Minibinder design against a Silicimonas algicola acyltransferase

The site on this Silicimonas algicola acyltransferase poses a mixed chemical problem. Its loops present aromatic side chains and exposed backbone among aspartates and arginines, so a binder must cover nonpolar surface without stranding nearby charges. All structures and outcomes here are computational predictions, and none comes from an assay.

Target sequence: MLRSYGAKIGRSVQTYGHFFRGVPHGLELGDGVRIMKGALLSVDNIASSLTIGRDCYINRNTTIDCHVGIHVGERVAIGPNVYIGDFDHGPMAGSGRSMYGRKGEVIIEEDVWIGANATILRGVTIGVGATVGAGSVVTKNVDAGDMVAGNPARRIHDS

Starting binder, a 91-residue minibinder and the initial lead: MTRKERTLKSLLRHAKAMLKIDGTSDDDISEVQDFMKSLYKKLRNKKTKKPSFDEIADVIKSSPYAKFFDAFLDPFAAQLAAILDDDDDDD

Co-folded model of the target and the binder:
Amino acid sequence: MLRSYGAKIGRSVQTYGHFFRGVPHGLELGDGVRIMKGALLSVDNIASSLTIGRDCYINRNTTIDCHVGIHVGERVAIGPNVYIGDFDHGPMAGSGRSMYGRKGEVIIEEDVWIGANATILRGVTIGVGATVGAGSVVTKNVDAGDMVAGNPARRIHDS
Amino acid sequence: MTRKERTLKSLLRHAKAMLKIDGTSDDDISEVQDFMKSLYKKLRNKKTKKPSFDEIADVIKSSPYAKFFDAFLDPFAAQLAAILDDDDDDD
């Protein structure tokens, strides 16, 4: 279905009902991606690009709302009720501008795990192998391999 | 270190991180980690059909460690199934 409208969908992708809204040409799902019930992937306009690498797991009711670019690497695990947005909800919803001359692109590198109820804000890069604790609000980049948690999310040292 | 071993270490690291954030004791984390390693070894050594996501999830749910997997059961089972389905060239 989505392939005939221009989306690039890999082999063995598993979905549990309707999961997509917007412009199919901007969507790419790698092989083996699983999208659980209630999750919503949104590509707002023709210039937007949402890519999700192979073997990613997107859990229940998670929203990935792409207005610029959201790029998710391979083997990323995203918990339930997560919100990932690459734009700023200013005073006027849907019309807000976050920064002049800057893109709000979100990059989630491979082998990242994001806990339930987390929020990933525009312009964030989460480095390879990082772990984001449940309920975290990630406002800044996360270094590769780091554990972060909280609102705003902060690095948690191994203890 | 082989590709399967690297992936297993990654799964163990993520599980430990999730458990630490949840406040799980170091002793309990160690037991869960041992269980995960044992499970991998058992499933890797099977000579028959490779385990599916559902089969792995069921084994975990029926174990005494099920409660510790609440936050990461699905991604752990999915990634474990994926590495067990790979060719074994670099083992």

Each design edits the current lead and is compared with it. Binder helices 1 and 5 supply most of the starting interface.

The first design changes Lys20 to Ile in helix 1, where the lysine forms a salt bridge with target Asp158 and a hydrogen bond to the Ser159 backbone. Predicted affinity stays about where it was, and the edit is dropped. Isoleucine rests against target Met147 instead, perhaps offsetting the lost polar contacts.

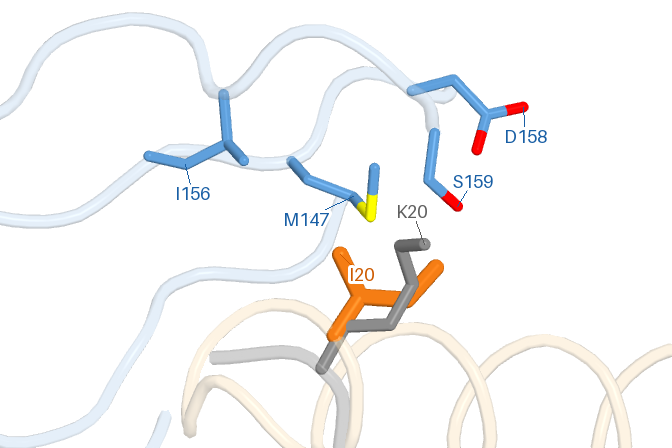
Binder Lys20 to Ile beside target Met147, Asp158 and Ser159, with the old side chain gray, the new one orange and target residues blue. These views use one predicted model apiece and draw its polar contacts as dashes; the description keeps to bonds found in a majority of the models.

The next design combines His14 to Arg, Arg44 to Phe and Phe53 to Glu. His14 hydrogen-bonds to target Asp111 and Thr131 and lies against Trp113. Arg44, in helix 2, has no steady contact, while Phe53, in helix 3, leans on target Arg34. The computed verdict is that binding worsens, so the lead stands. Arg14 and Glu53 form salt bridges with target Asp111 and Arg34, respectively, and Phe44 stays uninvolved. The bond to Thr131 disappears, as do the links from binder Ser10 and Arg13 to Asp111, so the new pairs may cost more than they return.

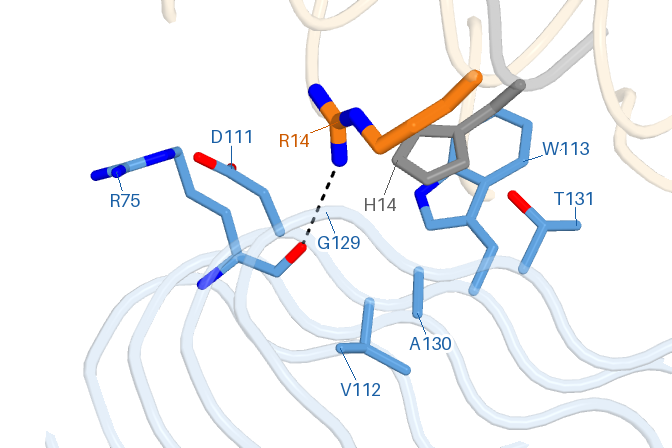
Binder His14 to Arg among target Arg75, Asp111, Trp113 and Thr131.

Thr7 to Asp alters a helix 1 residue with no steady target contact. Carrying it, the binder is predicted to bind like the current lead, which is retained. Asp7 pairs with target Arg75, but a salt bridge may do little more than repay the cost of shedding water.

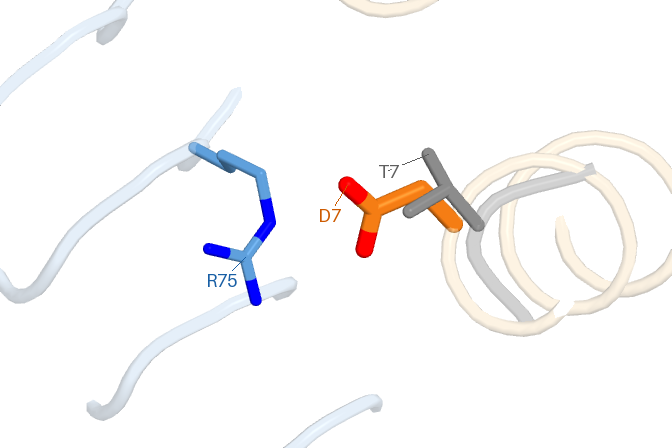
Binder Thr7 to Asp near target Arg75.

Ser10 to Gln, Ala15 to Gly and Ala17 to Ser come together in helix 1. Ser10 hydrogen-bonds to target Asp111, Ala15 grazes Trp113, and Ala17 sits against Thr131 and Met147. These edits are expected to weaken binding and are discarded. Gly15 and Ser17 keep similar contacts, but Gln10 only brushes Asp111, and binder Arg13 and His14 lose interactions with that aspartate's side chain. This loosening, or glycine's poor helix propensity, could be responsible.

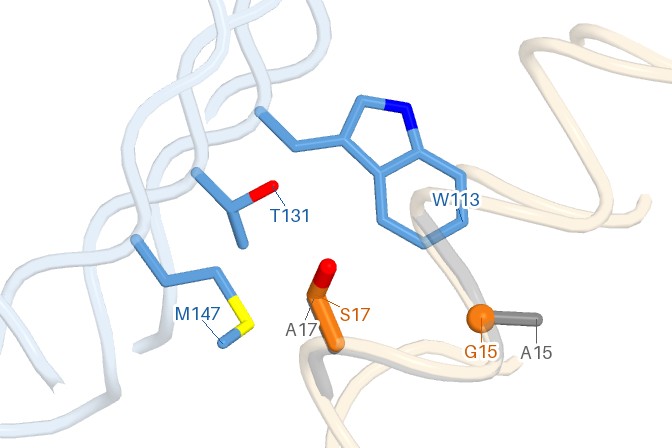
Binder Ala17 to Ser and Ala15 to Gly with target Trp113, Thr131 and Met147.

Ala15 to Val enlarges the residue that grazes target Trp113. Modelled binding is on par with that of the current lead, and alanine stays. Valine meets the indole more fully while binder Pro75 loses touch with it, possibly an even exchange.

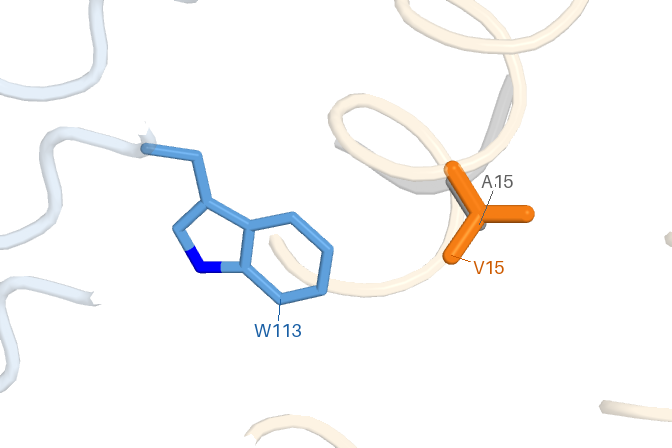
Binder Ala15 to Val beside target Trp113.

Ala78 to Ser adds a hydroxyl where helix 5 rests on target Tyr57. The prediction amounts to a neutral change, which is not kept. Serine holds the same contact, suggesting that either small side chain fits.

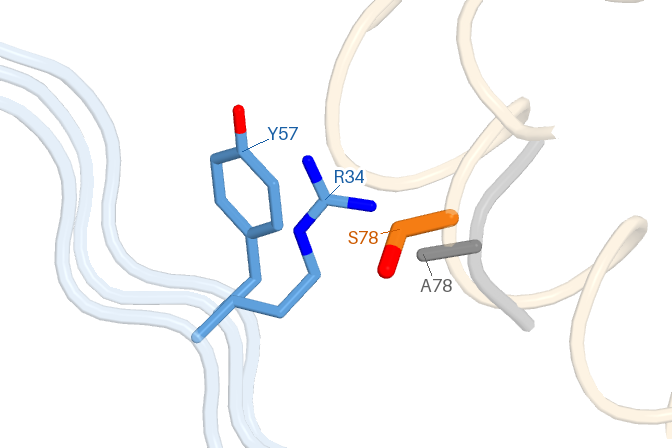
Binder Ala78 to Ser near target Arg34 and Tyr57.

Another design joins His14 to Asn with Pro75 to Met and Phe76 to Tyr. His14 bonds to target Asp111 and Thr131. In helix 5, Pro75 contacts target Ala77 and Trp113, while Phe76 only skims Trp113. Predicted affinity rises, and this becomes the current lead. Asn14 preserves the Thr131 hydrogen bond, Met75 keeps proline's partners, and Tyr76 and binder Ala15 settle against Trp113. Fuller coverage of the indole plausibly outweighs the polar contacts lost by binder Ser10 and Arg13, although no single edit can be credited.

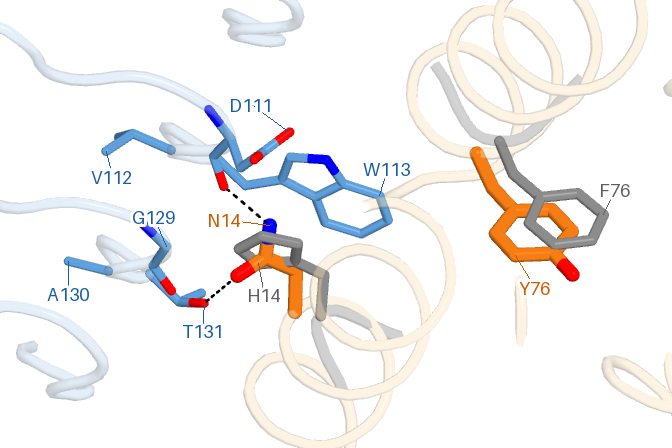
Binder His14 to Asn and Phe76 to Tyr around target Asp111, Trp113 and Thr131.

Asn14 to Gly, Ala15 to His and Met75 to Glu replace residues that all contact target Trp113, with Asn14 also bonding to Thr131. In the model, binding worsens sharply, and the lead is unchanged. The binder shifts position, Gly14 and His15 hardly reach the indole, and Glu75 lies against target Tyr57 and hydrogen-bonds to Asn59. Uncovering Trp113 is the likely cost.

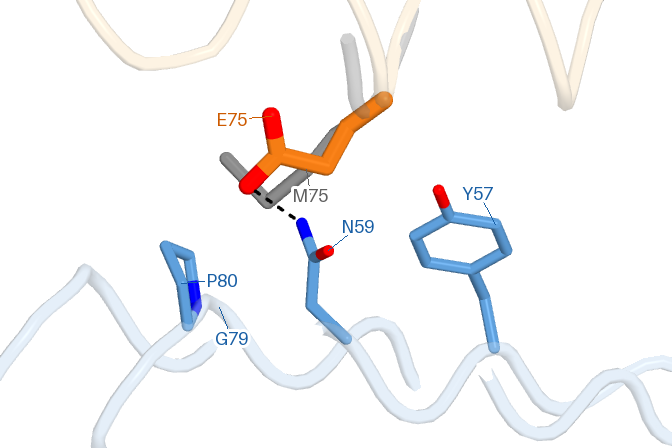
Binder Met75 to Glu near target Tyr57 and Asn59, with the old binder laid onto the new pose.

Ala82 to Lys lengthens a helix 5 residue that touches target Asp55. This design is predicted to bind better than the current lead and replaces it. Lysine forms a salt bridge with Asp55 and hydrogen-bonds to the target Gly32 backbone, while binder Met75 gains contact with Tyr57. The amine probably helps because it finds both charged and backbone partners without sacrificing the existing contact.

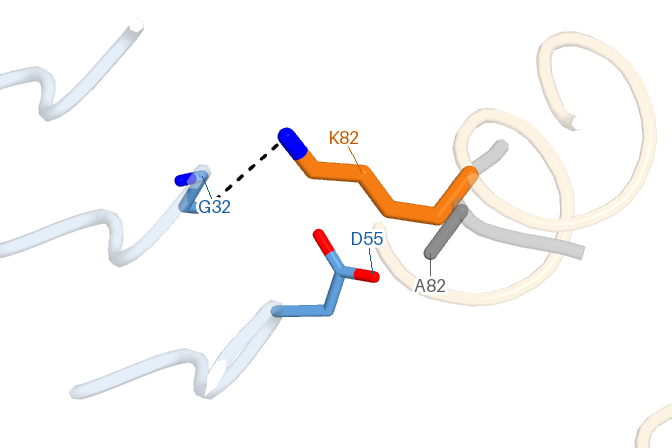
Binder Ala82 to Lys with target Gly32 and Asp55.

Met18 to Lys places a charge where helix 1 lies against target Trp113 and Thr131. There is reason to expect much weaker binding, so methionine remains. Lysine leaves the indole and scarcely reaches Thr131, and binder Leu11 also loses Trp113. This spot appears to need nonpolar bulk and to offer no partner for an amine.

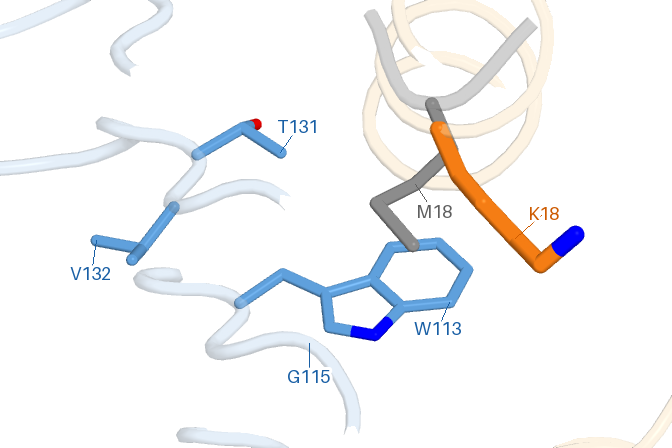
Binder Met18 to Lys beside target Trp113 and Thr131.

Lys20 to Ile returns, now with Phe53 to Gln and Ser62 to Lys. In this lead, Lys20 contacts target Met147 and pairs with Asp158, Phe53 lies against Arg34 and Tyr57, and Ser62, in helix 3, has no steady partner. Computed binding is comparable to that of the current lead, which stays. Ile20 touches both of lysine's partners, Gln53 hydrogen-bonds to both of phenylalanine's, and Lys62 gains none. Positions 20 and 53 seem to accept either polar or nonpolar contacts.

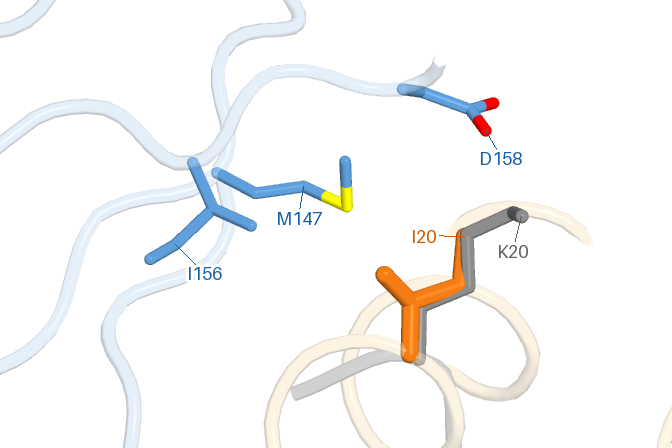
Binder Lys20 to Ile near target Met147, Ile156 and Asp158.

Thr7 to Ala, Asp74 to Tyr and Gln79 to Glu are tried together. Thr7 grazes target Arg75. In helix 5, Gln79 rests against that arginine, and Asp74 contacts target Tyr57 and pairs with Arg60. The predicted result is a large setback, and the edits are dropped. The binder has no reliable placement, so new contacts cannot explain the result. Tyrosine cannot keep the Arg60 salt bridge, but its role is not isolated.

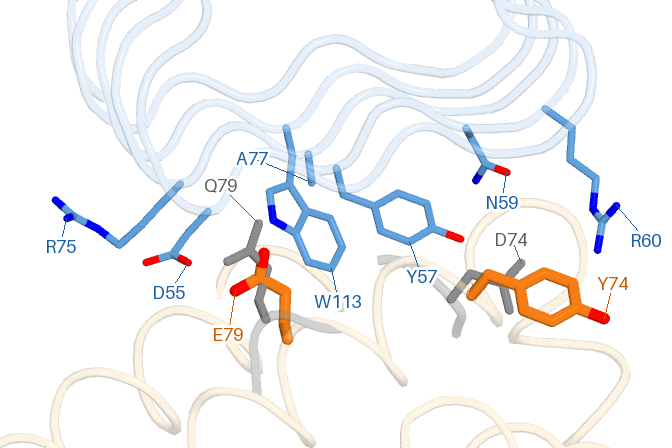
Binder Gln79 to Glu and Asp74 to Tyr near target Tyr57, Arg60 and Arg75.

The next edits are Leu11 to Ile, Met75 to Gln and Gln79 to Arg. Leu11, in helix 1, contacts target Trp113, Met75 spans Tyr57, Ala77 and Trp113, and Gln79 touches Arg75. Modelled affinity falls steeply, leaving the lead in place. Ile11 and Gln75 still meet Trp113, but Gln75 loses Tyr57. Arg79 pairs with target Asp111 and bonds to the Arg75 backbone, yet sits near that arginine's positive charge. Binder Tyr76 loses Trp113, and Lys82 loses its backbone bond. Repulsion and looser packing may both contribute.

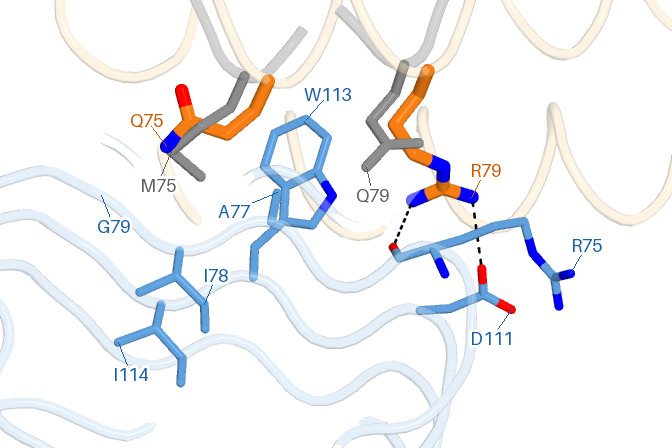
Binder Met75 to Gln and Gln79 to Arg among target Arg75, Ala77, Asp111 and Trp113.

Leu11 to Phe puts a ring where leucine meets target Trp113. The computed verdict is much worse binding, and leucine stays. Phe11 still contacts the indole, but binder Met75 loses it, and Phe53 leaves target Arg34 and Tyr57. Since the Ile11 design also fares poorly, leucine's particular shape may matter here.

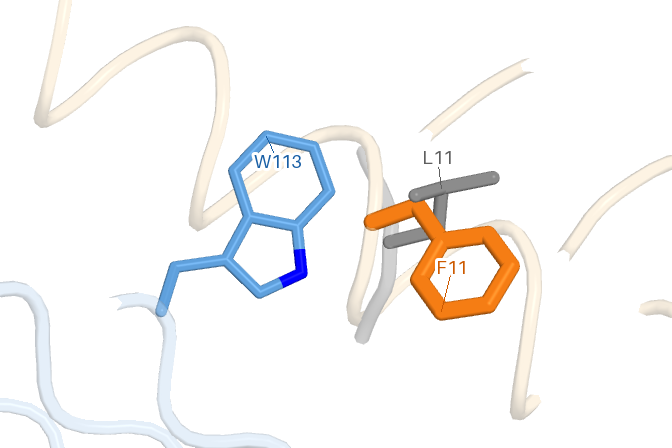
Binder Leu11 to Phe beside target Trp113.

Asn14 to Arg is combined with Ile21 to Val and Gln79 to Ala. Asn14 bonds to target Thr131 and the Asp111 backbone beside Trp113. Ile21, in helix 1, contacts target Gly133, Met147 and Ile156, and Gln79 touches Arg75. This design is predicted to bind far worse than the current lead and is set aside. No dependable pose emerges to show why. Both Arg14 designs lose ground, hinting at a poor fit, though each carries other edits.

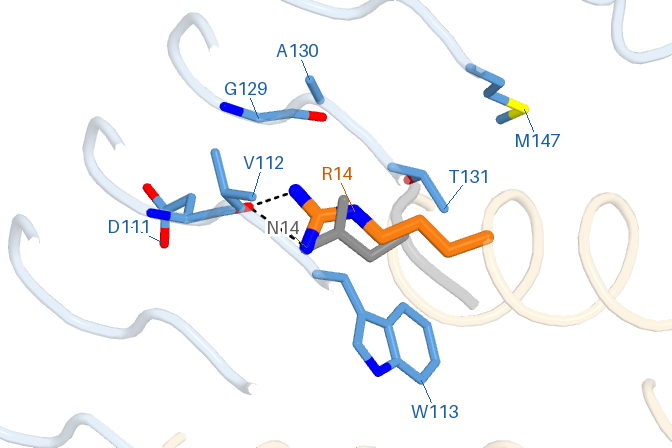
Binder Asn14 to Arg near target Asp111, Trp113 and Thr131.

The best design overall carries His14 to Asn, Pro75 to Met, Phe76 to Tyr and Ala82 to Lys. It is predicted to bind far better than the starting binder, with a confidently modelled interface.

Final sequence: MTRKERTLKSLLRNAKAMLKIDGTSDDDISEVQDFMKSLYKKLRNKKTKKPSFDEIADVIKSSPYAKFFDAFLDMYAAQLAKILDDDDDDD

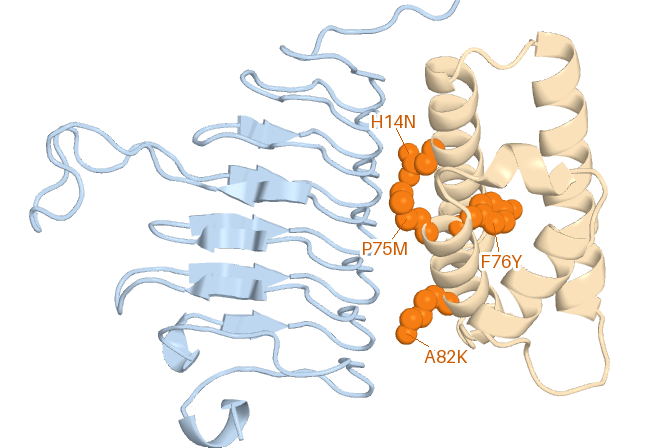
The final complex, with the target pale blue, the binder pale orange and side chains that differ from the start as orange spheres.

The predictions favor a binder that encloses target Trp113 with uncharged side chains: Leu11, Ala15, Met18, Phe72, Met75 and Tyr76. Single edits argue most clearly for leucine over phenylalanine at 11 and methionine over lysine at 18. Binder position 14 appears to suit a compact hydrogen-bonding residue that reaches target Thr131, and position 82 a lysine that reaches Asp55 and the Gly32 backbone. Binder Ile21 against target Met147 and Ile156, Asp74 beside Arg60, and Gln79 beside Arg75 are worth retaining, though none is tested alone. Binder positions 20, 53 and 78 show some latitude.

The predictions disfavor designs with arginine or glycine at 14 or a polar replacement for Met75, all seen only in combination. Added salt bridges do not reliably help, and the more consistent guide is to avoid edits that uncover Trp113 or displace the binder residues around it.